Client: The target is a copper-binding protein: MRTIFLSALVGASVSFASYTVQANQTWQGHGVVQSISDSAVMLRHEAIPELKWPAMTMPFTLSAGATLNDAKPGDEVTFTLERAGDGFQIISLTPAR

The starting antibody Fv is: VH: EVQLVESGGGLVQPKGSLKLSCAASGFTFSRYSMNWVRQAPGKGLEWVARIRSKPRNYVTYYADSVKDRFTISRDDSQSMLYLQMNNLKTEDTAMYYCVREYGEYWGQGTSVTVSS VL: DIQMTQSPASLSASVGETVTITCRASGNVSFPLAWFQQKQGKSPQLLVYNAMMLGDGVPSRFSGSGSGTQYSLKINSLQPEDFGSYYCQHDYDYPWTFGGGTKLEIK

Predicted starting complex, target first:
Amino acid sequence: MRTIFLSALVGASVSFASYTVQANQTWQGHGVVQSISDSAVMLRHEAIPELKWPAMTMPFTLSAGATLNDAKPGDEVTFTLERAGDGFQIISLTPAR
Amino acid sequence: EVQLVESGGGLVQPKGSLKLSCAASGFTFSRYSMNWVRQAPGKGLEWVARIRSKPRNYVTYYADSVKDRFTISRDDSQSMLYLQMNNLKTEDTAMYYCVREYGEYWGQGTSVTVSS
Amino acid sequence: DIQMTQSPASLSASVGETVTITCRASGNVSFPLAWFQQKQGKSPQLLVYNAMMLGDGVPSRFSGSGSGTQYSLKINSLQPEDFGSYYCQHDYDYPWTFGGGTKLEIK
Repeated sequence: MRTIFLSALVGASVSFASYTVQANQTWQGHGVVQSISDSAVMLRHEAIPELKWPAMTMPFTLSAGATLNDAKPGDEVTFTLERAGDGFQIISLTPAR
Repeated sequence: EVQLVESGGGLVQPKGSLKLSCAASGFTFSRYSMNWVRQAPGKGLEWVARIRSKPRNYVTYYADSVKDRFTISRDDSQSMLYLQMNNLKTEDTAMYYCVREYGEYWGQGTSVTVSS
Repeated sequence: DIQMTQSPASLSASVGETVTITCRASGNVSFPLAWFQQKQGKSPQLLVYNAMMLGDGVPSRFSGSGSGTQYSLKINSLQPEDFGSYYCQHDYDYPWTFGGGTKLEIK
């Protein structure tokens, strides 16, 4: 009886939860960099039909790990968005050739 | 509310040293590039130094007028920006401003006077 | 290095007038150009970023325009609180230089 209780207390079962890392859905857009800082980029972008967004110029928050590929003001880019809270953030900018 | 508060200014002799501090609050400090901008008495604004954010590897930039004499640094755990100023010259006399990124927020400044 | 040439260096105007301040870059700075206002004895404050975007809380009587090497700040219907100094700055490429400033005085 004592040994069973000690084994139960010491050898408490570790439940291995299956960790499923769910990748966020992403969307791609195309546009021109108007300005870029460490925290944000202003893009004049083409419509993104999947989001029902018209062509427009707007700021986007950059994710902490965003890949900028040396994008500069004036560059044409393909950008990748993911959801961040109630909005979106950019995870990559890829300049056209 | 975003606040930037500079300190550490004062009177110093030429070839002396001084360290400026800027205490930041109201935003995620580690995500923003930070700058020092100065203004000599009766003169215009001059950009001095920039340090990039943690995701951009803290890369630093300096105006030619201060390169090799000034060192910009930051402590993200305390939300502090610093400017170490060595080998000071009379032309370094100015109000020094802590500035977030592209100038969306400015501190009130700290005054540095370099005089014999 | 890109130099910013700001004009005029000083300007006298009356309340209710419209004024324009210009900034010329020695090379193409694209869109990342800002305008700052500095009232006497105070820190600078952002008015315009990305050449034409108003900063938070900036009155609509301010407007920015331009592209390439030529940029302007327009102030419609001047108010007493608009008198002070104005600076442009580009954020295109290192080093990030300011214009020499424009002092706007009451006539």

How does it sit?

Consultant: All structures and outcomes here are computed, with nothing measured in a lab. Numbering runs sequentially along each chain; H: and L: mark the heavy and light chains, and target residues have no prefix.

The heavy chain surrounds the target's S37–S39 loop. H:R52 forms a salt bridge with D38, H:S53 hydrogen-bonds to it, and H:E101 bonds to S37, S39 and the D38 backbone. H:R31, H:P55 and H:R56 meet a second loop, L62–L68. The light chain covers Q34, S35, M42 and P73.

Client: What does a candidate with H:P55W and H:Y102N do?

Consultant: It is predicted to strengthen binding and becomes the parent. In CDR-H2, proline touches only A64, while the broad tryptophan ring also covers G65. In CDR-H3, asparagine hydrogen-bonds to S37, which tyrosine only grazes. H:R52 also packs against D38. Either substitution could be responsible.

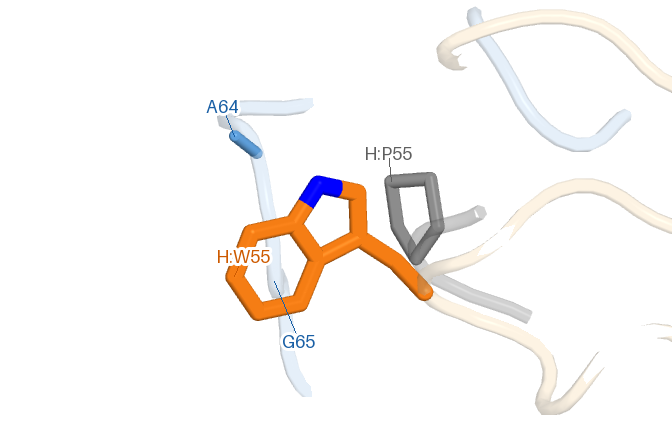
H:P55W beside A64 and G65, with the old side chain gray, the new one orange and target residues blue. Dashes in these pictures mark polar contacts in a single prediction; the text follows the consensus of the predictions, so the two can differ.

Client: And H:Y32N?

Consultant: Predicted affinity falls, so the parent stays. The CDR-H1 tyrosine rests against S39, whereas the smaller asparagine hardly reaches D38 or S39. H:E101 and L:M53 lose packing too, and a new L:D93–K72 salt bridge apparently cannot compensate.

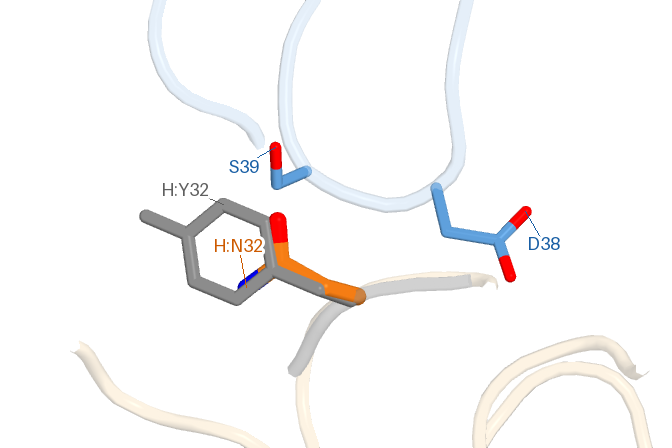
H:Y32N with target D38 and S39.

Client: What about L:P32N with L:N50L?

Consultant: This candidate is less likely to bind, by the model. In CDR-L1, asparagine keeps proline's P73 contact but trades S35 packing for a bond to the Q34 backbone. In CDR-L2, leucine adds Q34 to the parent's M42 contact. However, L:F31 leaves Q34 and L:M53 leaves M42, so the gains may just displace existing packing.

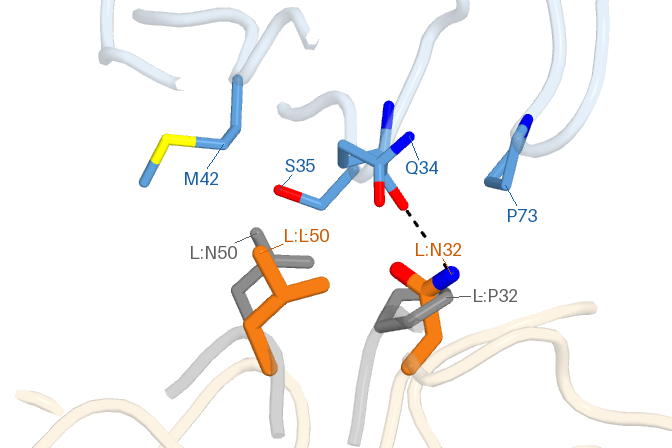
L:P32N and L:N50L among Q34, S35, M42 and P73.

Client: H:R56K and H:E101A?

Consultant: Predicted affinity falls sharply, and the model cannot place the antibody reliably. In the parent, the arginine lies against D38 and L68 and bonds to the A66 backbone. Lysine keeps the charge with less reach, while alanine cannot make glutamate's side-chain hydrogen bonds. Either loss might matter.

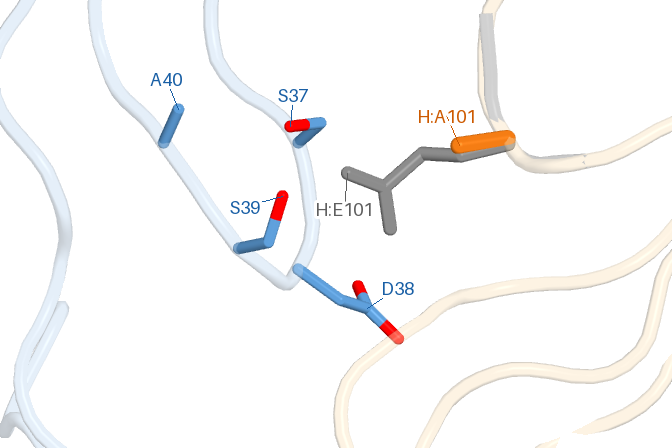
H:E101A overlaid on the parent's pose, near S37, D38, S39 and A40.

Client: How about H:E101V with L:P32V?

Consultant: They are predicted to weaken binding greatly, leaving no dependable pose. Valine offers the S37–S39 loop no polar group, and the proline ring that rests on S35 and P73 is gone as well.

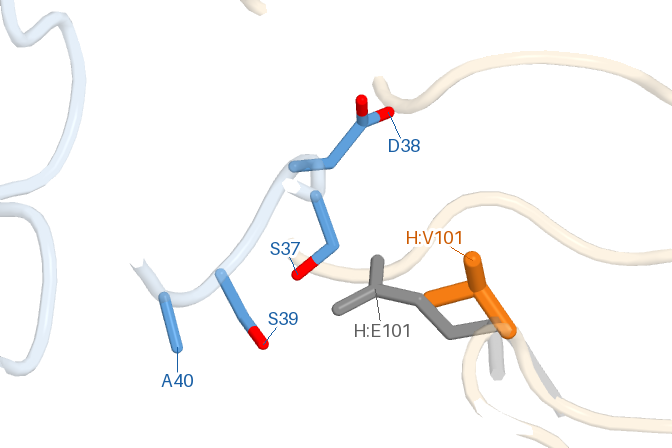
H:E101V superimposed on the parent's pose beside S37, D38, S39 and A40.

Client: What happens with L:S30Y and L:D93Y?

Consultant: Predicted affinity drops. Serine sits against P73, but tyrosine only brushes it. In CDR-L3, aspartate's faint contact with K72 disappears. The extra bulk seems to find nothing to fill along this edge.

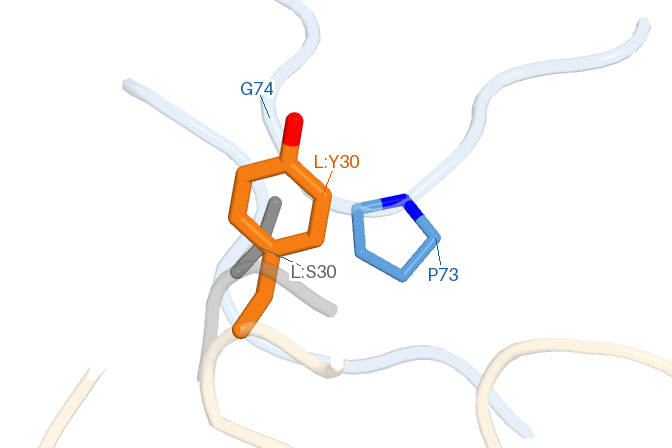
L:S30Y next to P73 and G74.

Client: And H:E101N alone?

Consultant: It is far less likely to bind, by the model, which finds no convincing pose. Asparagine is polar, but shorter and neutral. Glutamate's reach and carboxylate probably let it accept bonds from both serines and the loop backbone, outweighing its nearness to the negative D38. Losing it could explain the other H:E101 results too.

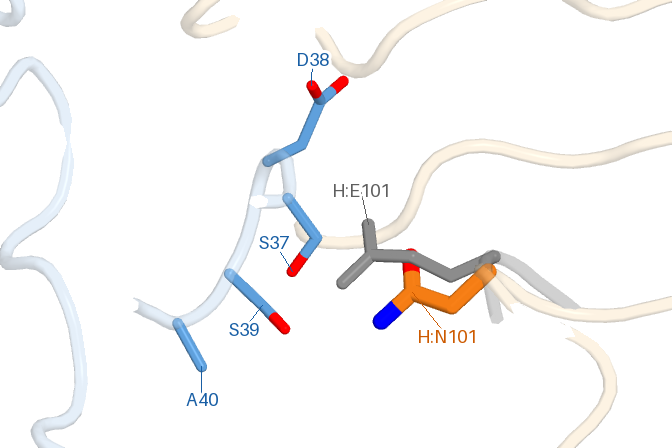
H:E101N laid onto the parent's pose, with S37, D38, S39 and A40.

Client: L:Y92N together with L:D93E?

Consultant: Predicted affinity is essentially unchanged, and the parent is kept. Asparagine packs against P73 as tyrosine does, and glutamate skims K72 like aspartate. This CDR-L3 contact appears not to need an aromatic ring.

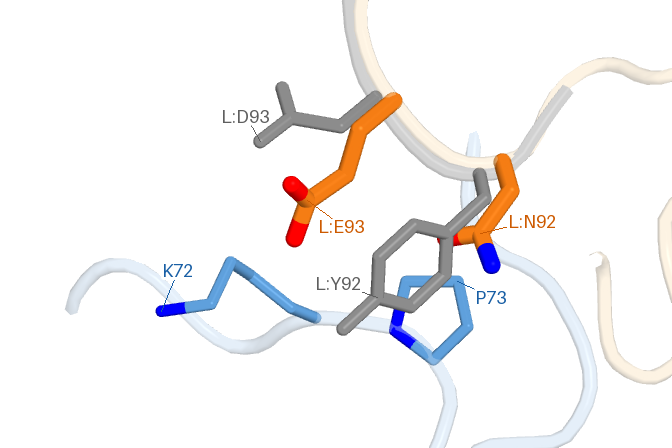
L:Y92N and L:D93E by K72 and P73.

Client: What of H:S33N with H:S53E?

Consultant: The pair is predicted to weaken binding severely, and the pose becomes uncertain. Both serines sit against D38, with H:S53 hydrogen-bonding to it. Larger side chains may crowd that aspartate, and glutamate could repel it.

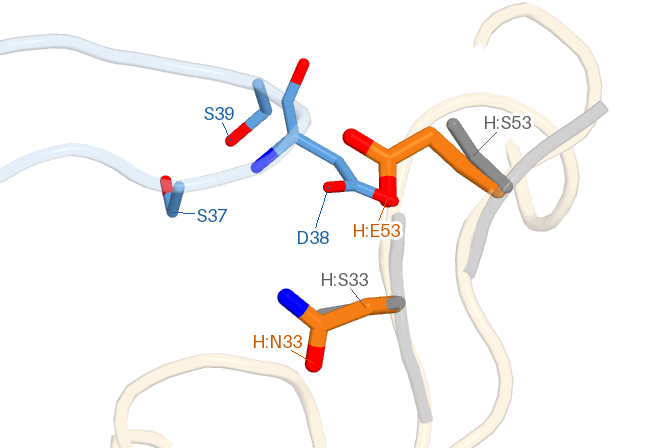
H:S53E and H:S33N overlaid on the parent's pose around S37, D38 and S39.

Client: H:S33D and H:N102H?

Consultant: Predicted affinity falls steeply, with no trustworthy pose. Aspartate would put a negative charge where serine touches D38, and histidine replaces the asparagine bonded to S37. Repulsion is plausible, but the two effects cannot be separated.

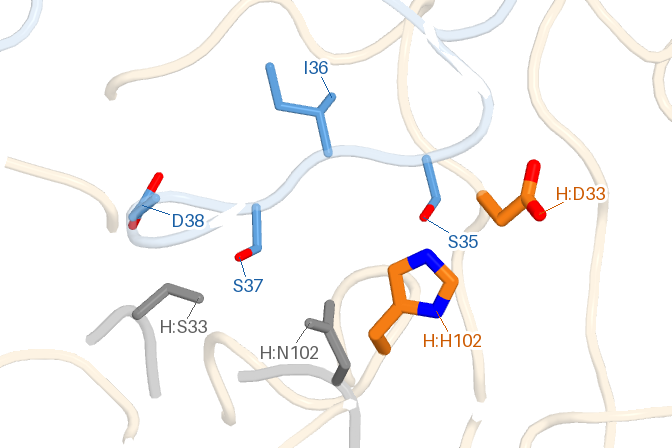
H:N102H and H:S33D with S35, I36, S37 and D38.

Client: What does L:Y49D do?

Consultant: It leaves predicted binding about level and is not carried forward. This framework tyrosine only grazes M42, and aspartate makes no lasting contact, so there seems little to lose.

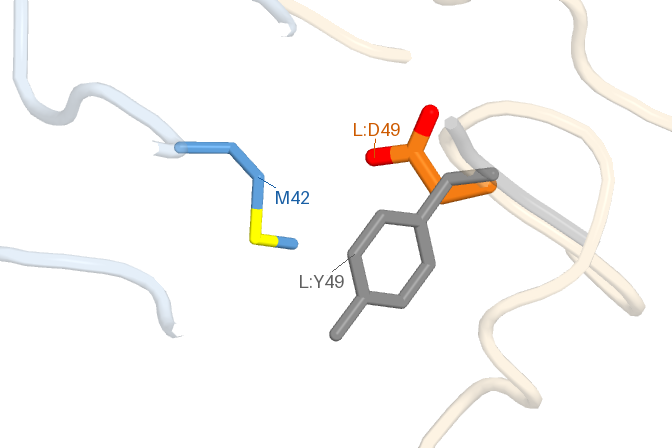
L:Y49D near target M42.

Client: And H:Y32G with H:S33Q?

Consultant: This candidate is much less likely to bind, by the model, and cannot be placed with confidence. Glycine removes the ring lying on S39 and may loosen CDR-H1, while glutamine probably needs more room beside D38 than serine does.

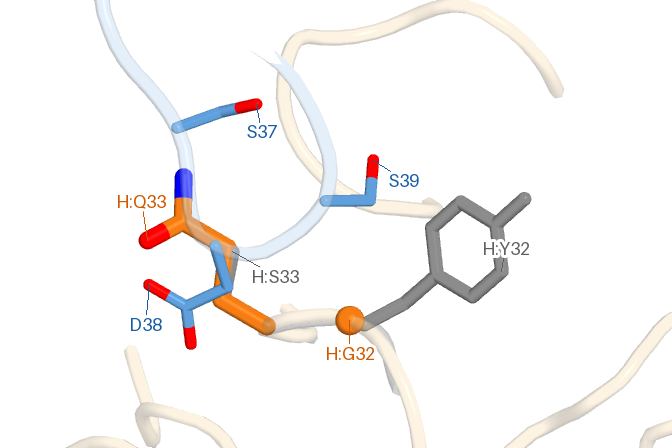
H:Y32G and H:S33Q superimposed on the parent's pose by S37, D38 and S39.

Client: How do H:R56N and L:Y92F fare?

Consultant: Predicted affinity plunges, and no reliable pose emerges. Asparagine is probably too short to span D38, A66 and L68 as arginine does. Phenylalanine keeps a ring to offer P73, so the arginine's loss is the likelier cause, though it is not isolated.

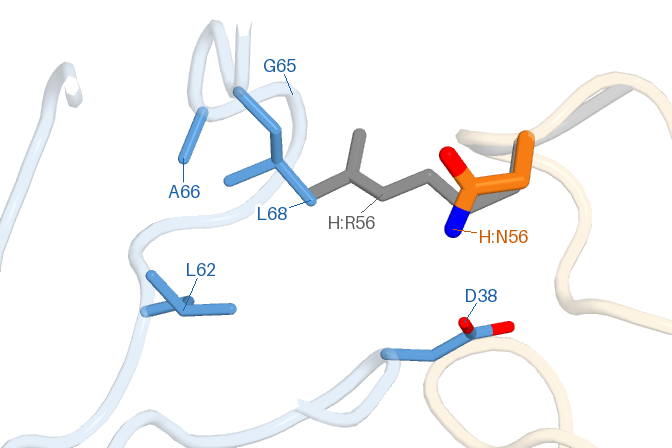
H:R56N laid onto the parent's pose among D38, L62, G65, A66 and L68.

Client: What about H:S53V?

Consultant: It is predicted to strengthen binding and becomes the new parent. Valine gives up serine's side-chain bond to D38 but keeps the backbone bond and the packing. H:W55 gains contact with A66, while H:R56 loses its bond there, H:R31 leaves A64 and L:M53 leaves M42. A snugger fit may help, but the contacts do not clearly explain the gain.

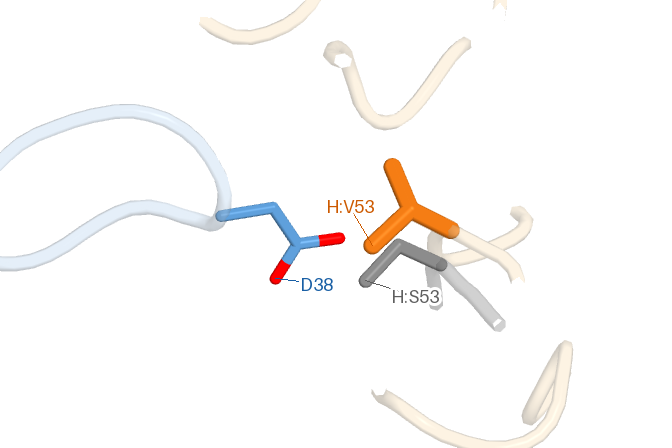
H:S53V beside target D38.

Client: H:S33A with L:V29I?

Consultant: Predicted affinity rises, and both substitutions pass into the parent. Alanine packs against D38 as serine does, suggesting the hydroxyl is dispensable. Neither valine nor isoleucine at L:29 holds a target contact, so the contacts leave the improvement unexplained.

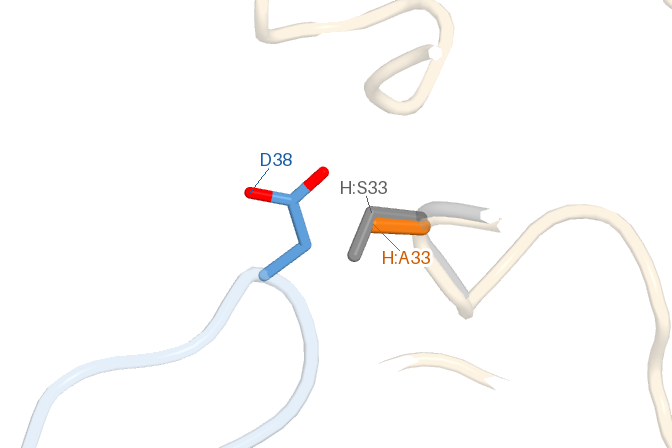
H:S33A against target D38.

Client: And H:V53D with H:N102Y?

Consultant: They are predicted to weaken binding drastically, with no credible pose. Aspartate would bring a like charge to where valine meets D38. H:N102 only brushes S37 in this parent, and the starting design accommodates tyrosine there, so suspicion falls mainly on the aspartate.

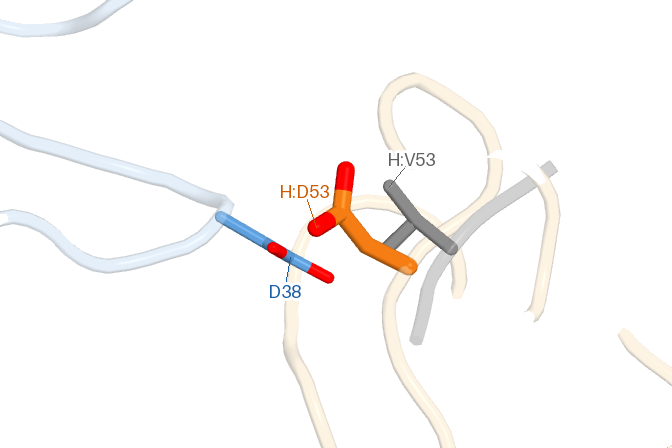
H:V53D overlaid on the parent's pose next to D38.

Client: Which design comes out best?

Consultant: The one carrying H:S33A, H:S53V, H:P55W, H:Y102N and L:V29I. By the model, it is far more likely to bind than the start, and its interface is confidently placed. Its sequence is: VH: EVQLVESGGGLVQPKGSLKLSCAASGFTFSRYAMNWVRQAPGKGLEWVARIRVKWRNYVTYYADSVKDRFTISRDDSQSMLYLQMNNLKTEDTAMYYCVRENGEYWGQGTSVTVSS VL: DIQMTQSPASLSASVGETVTITCRASGNISFPLAWFQQKQGKSPQLLVYNAMMLGDGVPSRFSGSGSGTQYSLKINSLQPEDFGSYYCQHDYDYPWTFGGGTKLEIK

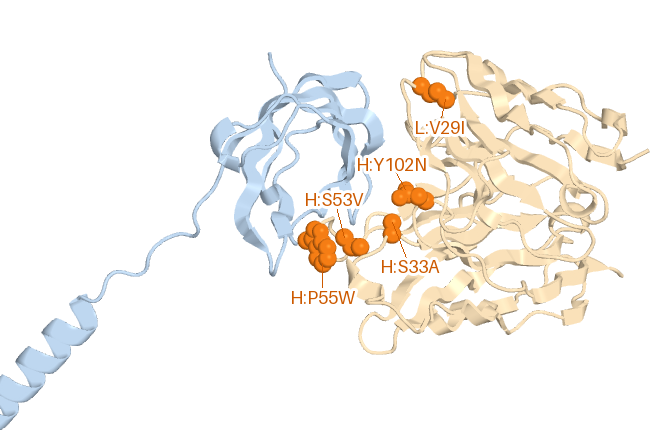
The final complex, with the target pale blue, the binder pale orange and side chains that differ from the start as orange spheres.

Client: So what does this target want from a binder?

Consultant: The predictions favor a close fit around S37–S39. That means glutamate at H:101 for hydrogen bonds, arginine at H:52 to pair with D38, and tyrosine at H:32 against S39. Beside D38, they prefer small, uncharged residues: alanine at H:33 and valine at H:53.

On the L62–L68 loop, they favor arginines at H:31 and H:56 bonding to backbone, with tryptophan at H:55 covering A64 and G65. In the light chain, L:S30, L:F31 and L:P32 are worth keeping against Q34, S35 and P73, while L:49 and L:92 look more tolerant.

Avoid replacing H:E101 or shrinking H:Y32. Evidence from paired substitutions also argues against shortening H:R56, or putting acidic or larger polar side chains at H:33 and H:53, where they would face D38.